Substitutions in an antibody Fv designed against the tail terminator

The target is the tail terminator, with this sequence: MIYQAQYEITDQDLPVSTLKPEAIQRFTEDVLQLGMVINGPVEDPTLIDFDGIPWLQIRAEVRDAGQLLGSVGARA

The starting Fv, numbered sequentially along each chain, is: VH: QVQLVQSGAEVKKPGASVKLSCKASGYTFTDYFLHWVRQAPGQSLEWLGWIDPKNGWTQYSQKFQDRVTITRDTSARTSYMELSSLRSGDTAVYFCARTGRGLGGSTFAYWGKGTLVTVSS VL: DIQMTQSPDSLAVSLGERATINCKSSQSVFLPFFGKNQLAWYQQKPGQPPKVLIYWASTRYSGVPDRFSASGSGTDFTLTISSLQAADVAVYYCHQSYQEPLTFGQGTKVEIK

Computed backbone of the complex, before any changes:
């Protein structure tokens, strides 16, 4: 399943290359909190218009975290 | 007041190009993306792409990316959309649009009146 | 690409009666971290650009009369006009901005019966 999320750019003075790794790390953590894991490469983050300002969109194939994250599902 | 003023109607032959303009006023031009959206007669709306006027970055619908170019002139507070290799299926009203603050995502609160482009032999 | 499918294609409703328009997306437009759906509704009259009515699937835009309401989540969305007025004769579009390319439903024409 392809999952995607959007992350606000709070400091537009920083290079996008600096912002991308942080957004990918947050995306990975957020996918885990949803009971999923990333299943393949994360697509290069892209700029989108959200409320008239730039945000980063991140996409990846994900799968159910099942046995790997059984305790995460219990936290829920 | 936010206003988007678009250029006048165009009649073109197949194979030609057209360049349309959208002049913005009533807000800081470089603070908001501008989108281009078209509507063929009797049809739905079709998104073409956007430009971030601050830096000139663009994103295009994959369907149009080989034929569309969106630009801006910040001193004129104007965005341009050029569509090349025109065909009869490109006959449409072409709108520019801006998102509204706080409406979530790319929700278009402000629209130009549109420019009719007619492609005929 | 996310396809947006509206039903019905056209709708004839008597003045003062309820009009209901449905929109279905080919995939979820829900943002878990906002708890909201990236779906808007627009009204378009002949010779005019669209006007936004609803954003975040259910929130009325400023100045939109309360006879317009909307609901739904995930993939199934509804716009309701509780008491149709002559000024409401238009084509209505749903629109997702969850994912590029941004896509619109095919439109629903609302007429007075």
């Amino acid at each position: 399943m392809i999952y995607q999320a959007q992350y606000e750019i709070t400091d537009q003075d920083l290079p996008v290359s600096t912002l991308k790794p942080e957004a990918i790390q947050r995306f990975t953590e957020d996918v885990l909190q949803l009971g999923m894991v990333i299943n393949g490469p994360v697509e290069d983050p892209t700029l989108i218009d959200f409320d008239g300002i730039p945000w980063l969109q991140i996409r990846a194939e994900v799968r159910d975290a099942g046995q790997l994250l059984g305790s995460v599902g219990a936290r829920a | 007041q936010v206003q988007l003023v678009q250029s006048g109607a165009e009649v073109k032959k197949p194979g030609a190009s057209v360049k349309l303009s959208c002049k913005a006023s009533g807000y800081t031009f470089t603070d908001y993306f501008l989108h281009w959206v078209r509507q063929a007669p009797g049809q739905s709306l079709e998104w073409l792409g956007w430009i971030d006027p601050k830096n000139g970055w663009t994103q295009y619908s994959q369907k149009f990316q080989d034929r569309v170019t969106i630009t801006r002139d910040t001193s004129a507070r104007t965005s341009y959309m050029e569509l090349s290799s025109l065909r009869s299926g490109d006959t449409a009203v072409y709108f520019c649009a801006r998102t509204g603050r706080g409406l979530g995502g790319s929700t278009f609160a402000y629209w130009g009146k549109g420019t009719l482009v007619t492609v005929s032999s | 690409d996310i396809q947006m499918t509206q039903s019905p294609d056209s709708l004839a409703v008597s003045l003062g009666e309820r009009a209901t328009i449905n929109c279905k997306s080919s995939q979820s437009v829900f943002l878990p971290f906002f708890g909201k759906n990236q779906l808007a509704w627009y009204q378009q009259k002949p010779g005019q650009p669209p006007k936004v009515l609803i954003y975040w699937a259910s929130t009325r835009y400023s100045g939109v009369p309360d006879r317009f309401s909307a609901s739904g989540s995930g993939t199934d969305f509804t716009l309701t006009i509780s008491s149709l007025q002559a000024a409401d004769v238009a084509v209505y579009y749903c629109h997702q901005s969850y994912q590029e390319p941004l896509t619109f439903g095919q439109g629903t024409k609302v007429e007075i019966k």

Nothing here is measured in a laboratory: every structure and every effect is a computed prediction.

The first candidate carries light Y98R in CDR-L3. The original tyrosine rests against target Q4 and hydrogen-bonds to it through the backbone. Computed binding goes down sharply, and the starting design remains the parent, the best design so far. The arginine variant cannot be placed reliably on the target, so its contacts are unknown. A flexible, charged side chain may be a poor replacement for a flat ring against this strand.

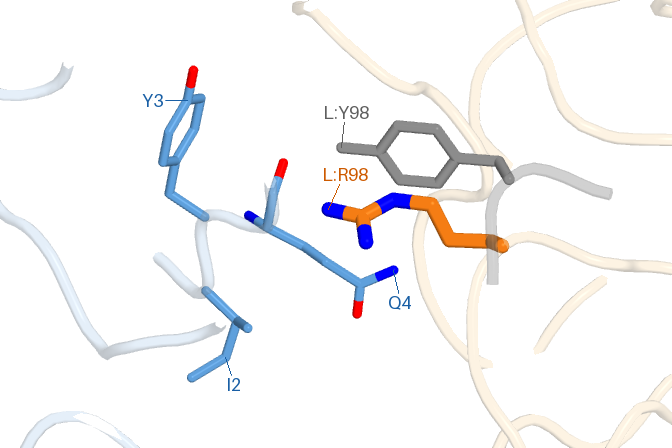
Light Y98R beside target I2, Y3 and Q4, with the old side chain in gray, the new one in orange and target residues in blue. Here and below, any dashes link polar atoms that lie close in one sampled model; the text counts only contacts that most of the models share.

Heavy F33M/D52V alters CDR-H1 and CDR-H2. Heavy F33 contacts target I48, D49, I53 and P54 and shares a main-chain hydrogen bond with G52, while heavy D52 has no steady partner. The candidate is predicted to bind better and becomes the parent. Heavy M33 keeps the hydrogen bond and trades target I48 for G52, and heavy V52 and W57 both reach target P54. Some outlying contacts are lost, including the bond from heavy K54 to target Q12. A more nonpolar setting for the proline may explain the gain, but neither substitution can be credited alone.

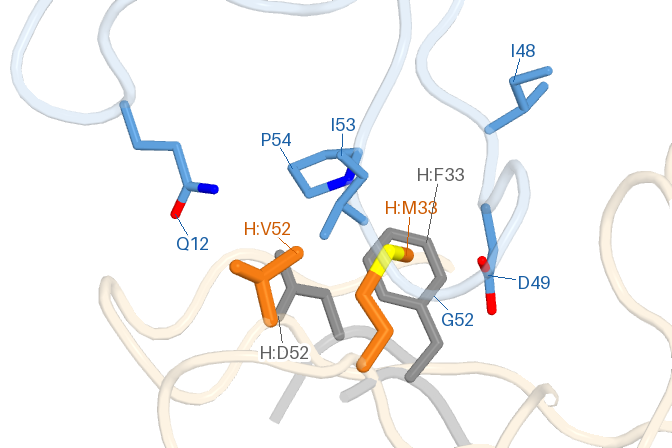
Heavy F33M/D52V with target I48, D49, G52, I53 and P54.

Light F34V replaces a CDR-L1 ring that lies against target F50. Computed binding is about the same, and the parent is kept. Valine still touches F50, suggesting that this contact does not require an aromatic partner. Elsewhere, heavy K54 meets target Q12, while backbone hydrogen bonds from heavy G105 to the target D51 side chain and from light Y98 to target Q4 disappear.

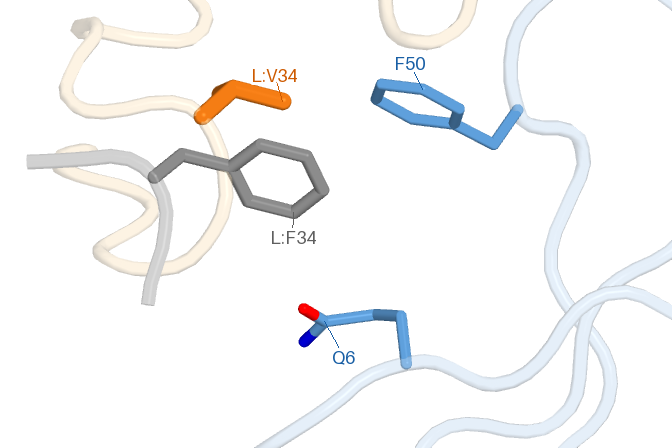
Light F34V with target Q6 and F50.

Light E100Q changes a CDR-L3 glutamate that only grazes target L47, I48 and D49. Computed binding goes up, and the substitution is carried forward. The glutamine hydrogen-bonds to the backbone of target L47 and lies against I48. The amide probably helps both by removing a negative charge near target D49 and by supplying a hydrogen-bond donor that glutamate lacks.

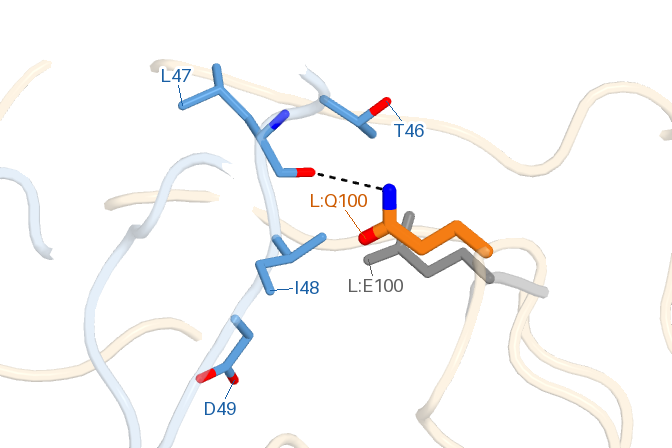
Light E100Q with target T46, L47, I48 and D49.

Heavy L103R falls in CDR-H3, where the leucine uses its backbone to hydrogen-bond to target D51. This candidate is predicted to bind far worse and is discarded. No dependable model of the complex emerges, so contacts cannot explain the loss. Although arginine might seem a natural partner for aspartate, its length and charge may disturb the loop that presents backbone groups to D51.

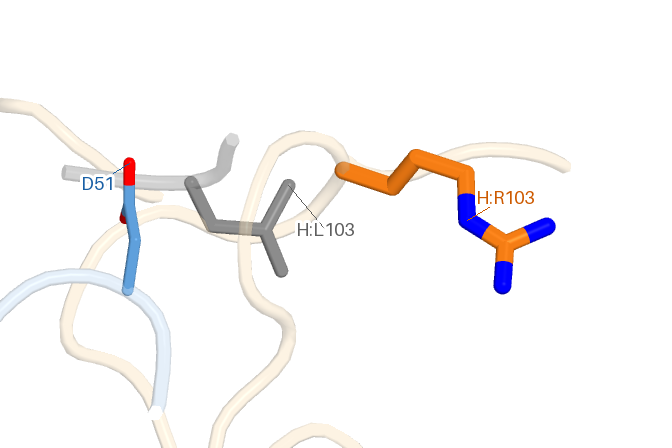
Heavy L103R, laid onto the parent's pose, near target D51.

The next candidate combines heavy W57N with light Q99Y. Heavy W57, in CDR-H2, covers target I9, V16, L47 and P54, and light Q99, in CDR-L3, hydrogen-bonds to target R59. Computed binding goes down, so the parent stands. The asparagine only brushes L47, and the tyrosine touches R59 without the hydrogen bond. Heavy N55 also loses its bond to target Q12, and a new salt bridge from heavy K54 to target D13 does not compensate. Uncovering the hydrophobic patch is a plausible cause, though the light-chain change may contribute.

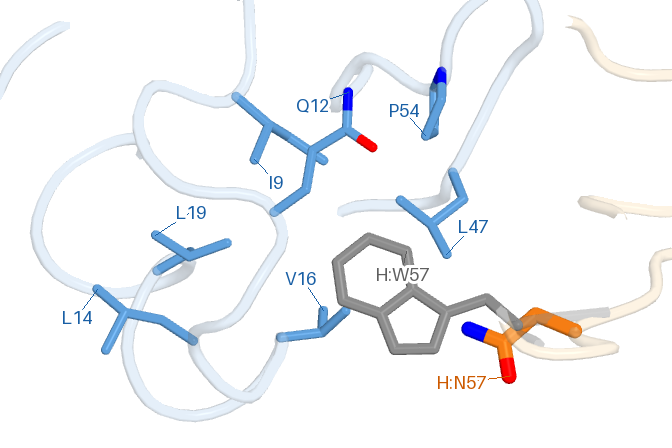
Heavy W57N with target I9, V16, L19, L47 and P54.

Heavy W50F exchanges the CDR-H2 tryptophan that sits on target L47 for a smaller aromatic residue. The candidate is predicted to bind about as well as the parent and is not adopted. Phenylalanine contacts target L47, I48 and D49, and heavy Q59 gains a hydrogen bond to the L47 backbone. However, heavy M33 loses its bond to target G52, and heavy V52 and W57 leave target P54. These gains and losses appear to cancel.

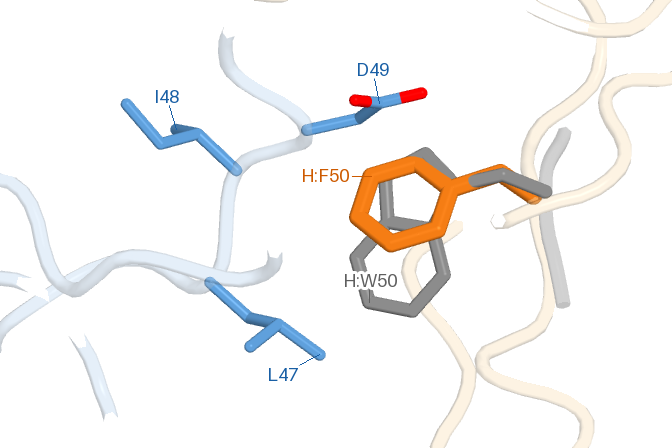
Heavy W50F with target L47, I48 and D49.

Heavy G105D is paired with light Y98T. The glycine, in CDR-H3, bonds through its backbone to both the main chain and the side chain of target D51, and the tyrosine leans on target Q4. Computed binding goes down steeply, and both substitutions are dropped. The modelled complex is too uncertain to assign contacts. Aspartate would add bulk and negative charge near target D49 and D51, while threonine removes the ring at light 98, and either could be responsible.

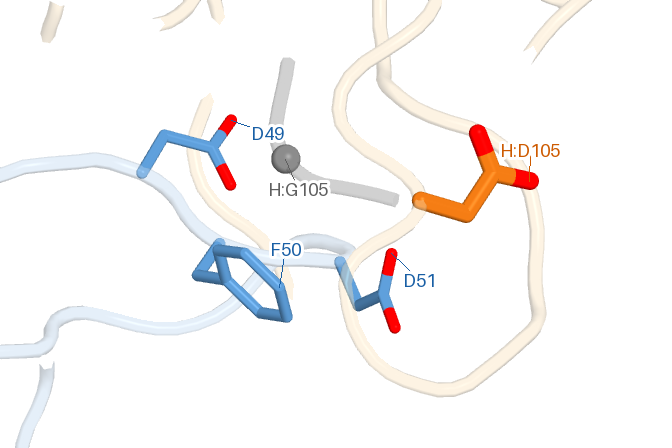
Heavy G105D, laid onto the parent's pose, with target D49, F50 and D51.

Heavy Y32A and light F33E are tested together. Heavy Y32, in CDR-H1, contacts target G52, whereas light F33, in CDR-L1, makes only glancing contact with target Y3. The pair is predicted to bind much worse and is rejected. Neither new residue holds a steady contact, and the Fv shifts on the target. Heavy W57 leaves target P54, light P32 leaves target Y3, and heavy G105 loses a bond to target D51. The tyrosine may help seat the Fv, but its removal cannot be separated from the added charge.

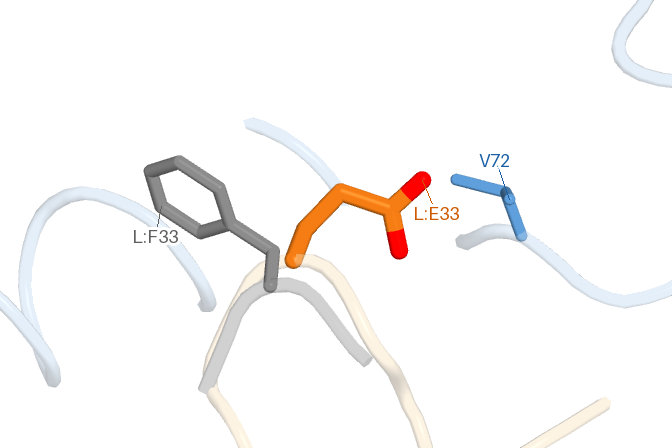
Light F33E with target V72, the parent being laid onto the new pose.

Light F33K changes the same phenylalanine at the edge of target Y3, this time alone. Computed binding goes up, making this candidate the parent. The lysine hydrogen-bonds to the backbone of target Q6, and light F34 gains contact with target W55, although heavy G102 gives up its bond to target D51. A polar side chain that can bond to this strand seems more useful than a ring with little to rest on.

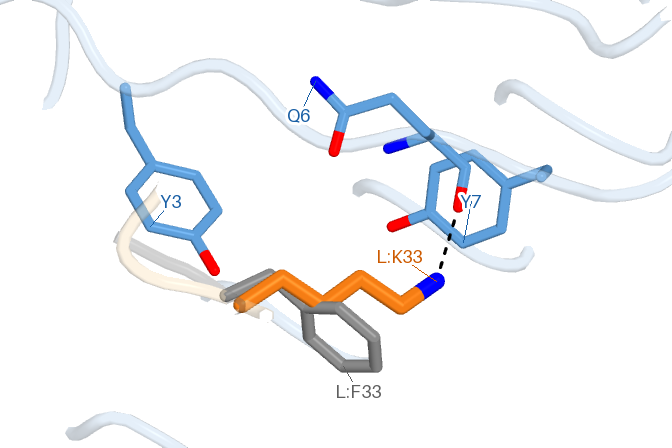
Light F33K with target Y3, Q6 and Y7.

Heavy N55Y replaces a CDR-H2 asparagine that hydrogen-bonds to the backbone of target Q12. The candidate is predicted to bind worse, and asparagine is retained. Tyrosine lies against Q12 and bonds to its side chain instead, while heavy W57 loses touch with target I9. The short amide probably fits this target loop more closely, and the larger ring may displace the nearby tryptophan.

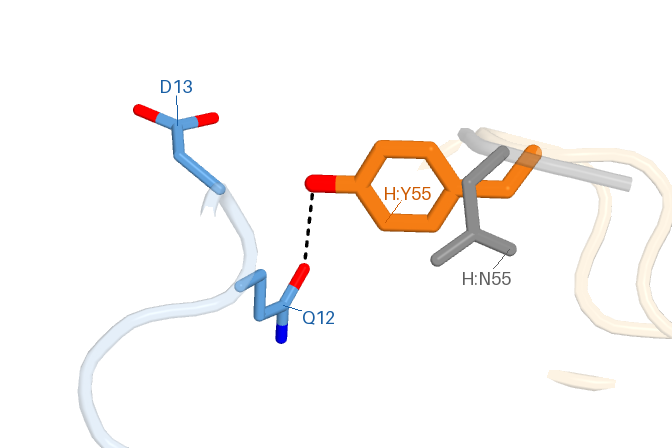
Heavy N55Y with target Q12 and D13.

Heavy L103V is combined with light L31M. The heavy-chain leucine makes a backbone bond to target D51, and the light-chain leucine, in CDR-L1, touches target Q6. Computed binding is essentially unchanged, and neither substitution is kept. Valine preserves the D51 bond and methionine reaches both Q6 and target F50, while light Y98 loses its hydrogen bond to target Q4. Set against the arginine result, this suggests that heavy 103 accepts another compact nonpolar residue that leaves the backbone in place.

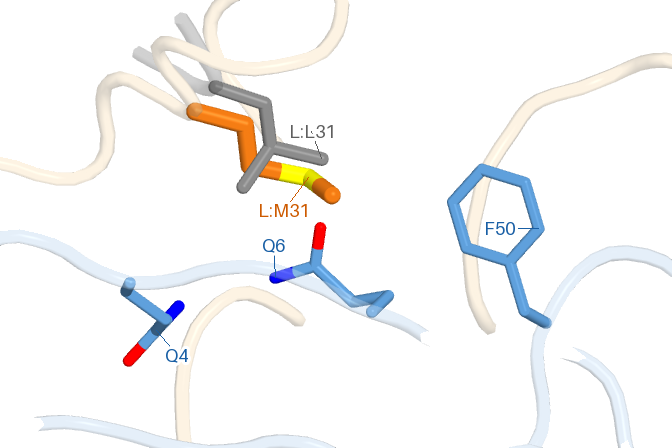
Light L31M with target Q4, Q6 and F50.

Light P32E replaces the CDR-L1 proline that rests on target Y3. Predicted binding stays level, and the parent is unchanged. Glutamate touches Y3 as well, and the other contacts persist. The position appears neither to need proline's rigidity nor to benefit from a negative charge.

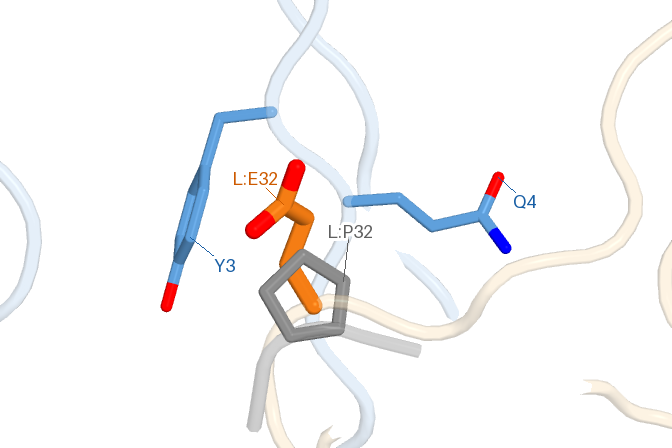
Light P32E with target Y3 and Q4.

Another candidate joins heavy T99F to light F34Y. Heavy T99, in CDR-H3, touches target G52, and light F34 lies against target F50 and W55. The pair is predicted to bind about as well as the parent and is not carried forward. Heavy F99 contacts target D49 instead, and light Y34 keeps only F50. Heavy L103 and G104 lose their bonds to target D51, as does heavy S106 to D49. These losses may be offset by a restored bond from heavy G102 to D51 and by new contacts of heavy W50 and W57 with target I48 and Q12, respectively.

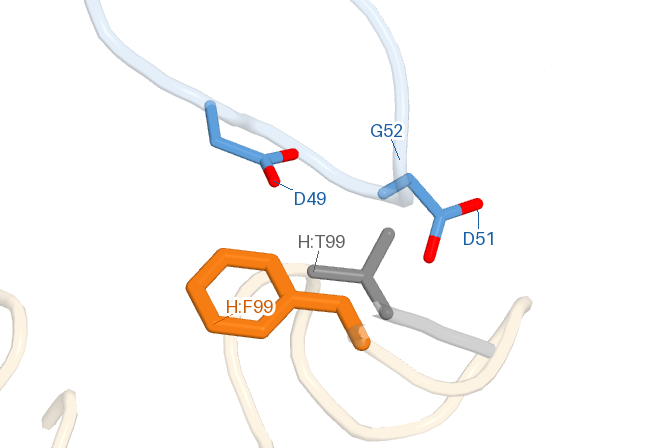
Heavy T99F with target D49, D51 and G52.

Light K33S/Y98G changes the lysine bonded to the target Q6 backbone and the tyrosine that touches and hydrogen-bonds to target Q4. Computed binding goes down, and the parent is retained. Serine bonds to both the backbone and the side chain of Q6, but glycine leaves Q4 and only skims target Q57. Light W56 also loses target F50, and light Q99 loses its bond to target R59. Because serine stays well engaged, the missing tyrosine is the likelier cause, although the pairing does not prove it.

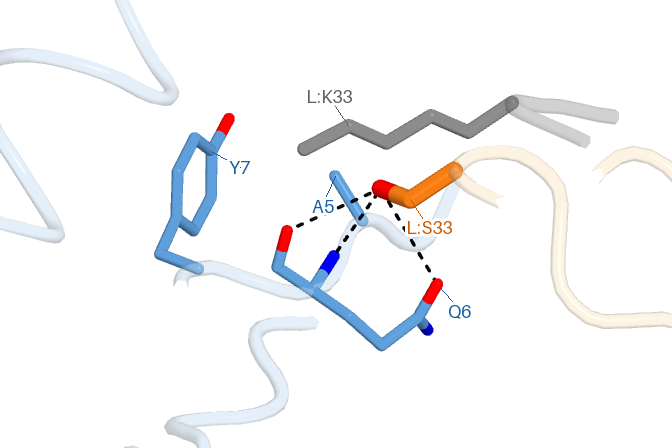
Light K33S with target A5, Q6 and Y7.

Light K33N puts a neutral amide in place of the lysine that bonds to the target Q6 backbone. Computed binding holds steady, and lysine stays. Asparagine hydrogen-bonds to the Q6 side chain, and heavy G102 regains its bond to target D51. The benefit at light 33 therefore seems to come from polar contact with Q6 more than from positive charge.

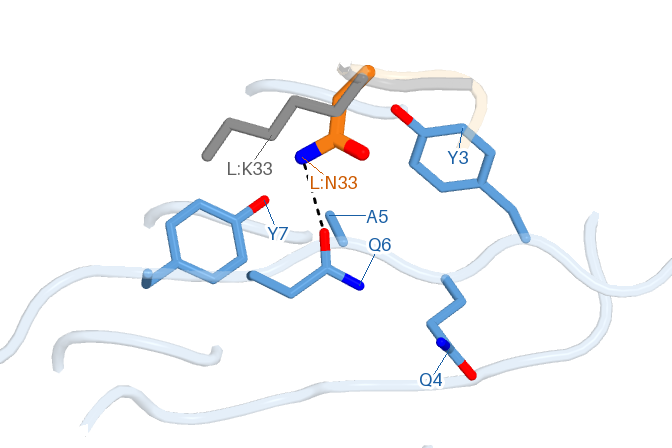
Light K33N with target Y3, Q4, A5, Q6 and Y7.

The best design overall carries heavy F33M/D52V and light F33K/E100Q. It is predicted to bind far better than the starting Fv, with moderate confidence in the modelled interface. Its sequence is: VH: QVQLVQSGAEVKKPGASVKLSCKASGYTFTDYMLHWVRQAPGQSLEWLGWIVPKNGWTQYSQKFQDRVTITRDTSARTSYMELSSLRSGDTAVYFCARTGRGLGGSTFAYWGKGTLVTVSS VL: DIQMTQSPDSLAVSLGERATINCKSSQSVFLPKFGKNQLAWYQQKPGQPPKVLIYWASTRYSGVPDRFSASGSGTDFTLTISSLQAADVAVYYCHQSYQQPLTFGQGTKVEIK

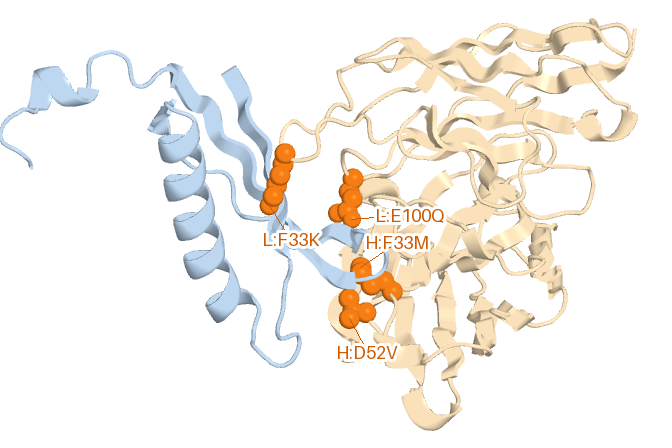
The whole final complex, with the target in pale blue, the binder in pale orange and side chains that differ from the start as orange spheres.

The predictions favor a binder that covers target L47 to P54 with nonpolar side chains and well-placed hydrogen bonds. On the heavy chain, this means M33 and V52 together around target P54, a large aromatic residue at 57 over target I9, V16 and L47, and tryptophan or phenylalanine at 50. Target D49 is met by heavy H35 and S106, and target D51 by the CDR-H3 backbone, with a compact nonpolar residue at heavy 103 and glycine retained at 105. Around this core, the predictions favor hydrogen-bond donors: glutamine at light 100 for the target L47 backbone, lysine or asparagine at light 33 for target Q6, and asparagine at heavy 55 for the target Q12 backbone. Tyrosine is preferred at light 98, since every candidate lacking it is predicted to bind worse, whereas light 31, 32 and 34 tolerate the changes tried.

The predictions disfavor arginine at heavy 103 or light 98, tyrosine at heavy 55 and an acidic residue at light 100. On the weaker evidence of paired substitutions, they also argue against shrinking heavy Y32 or W57, replacing light Q99 with tyrosine, and placing negative charge at heavy 52, heavy 105 or light 33.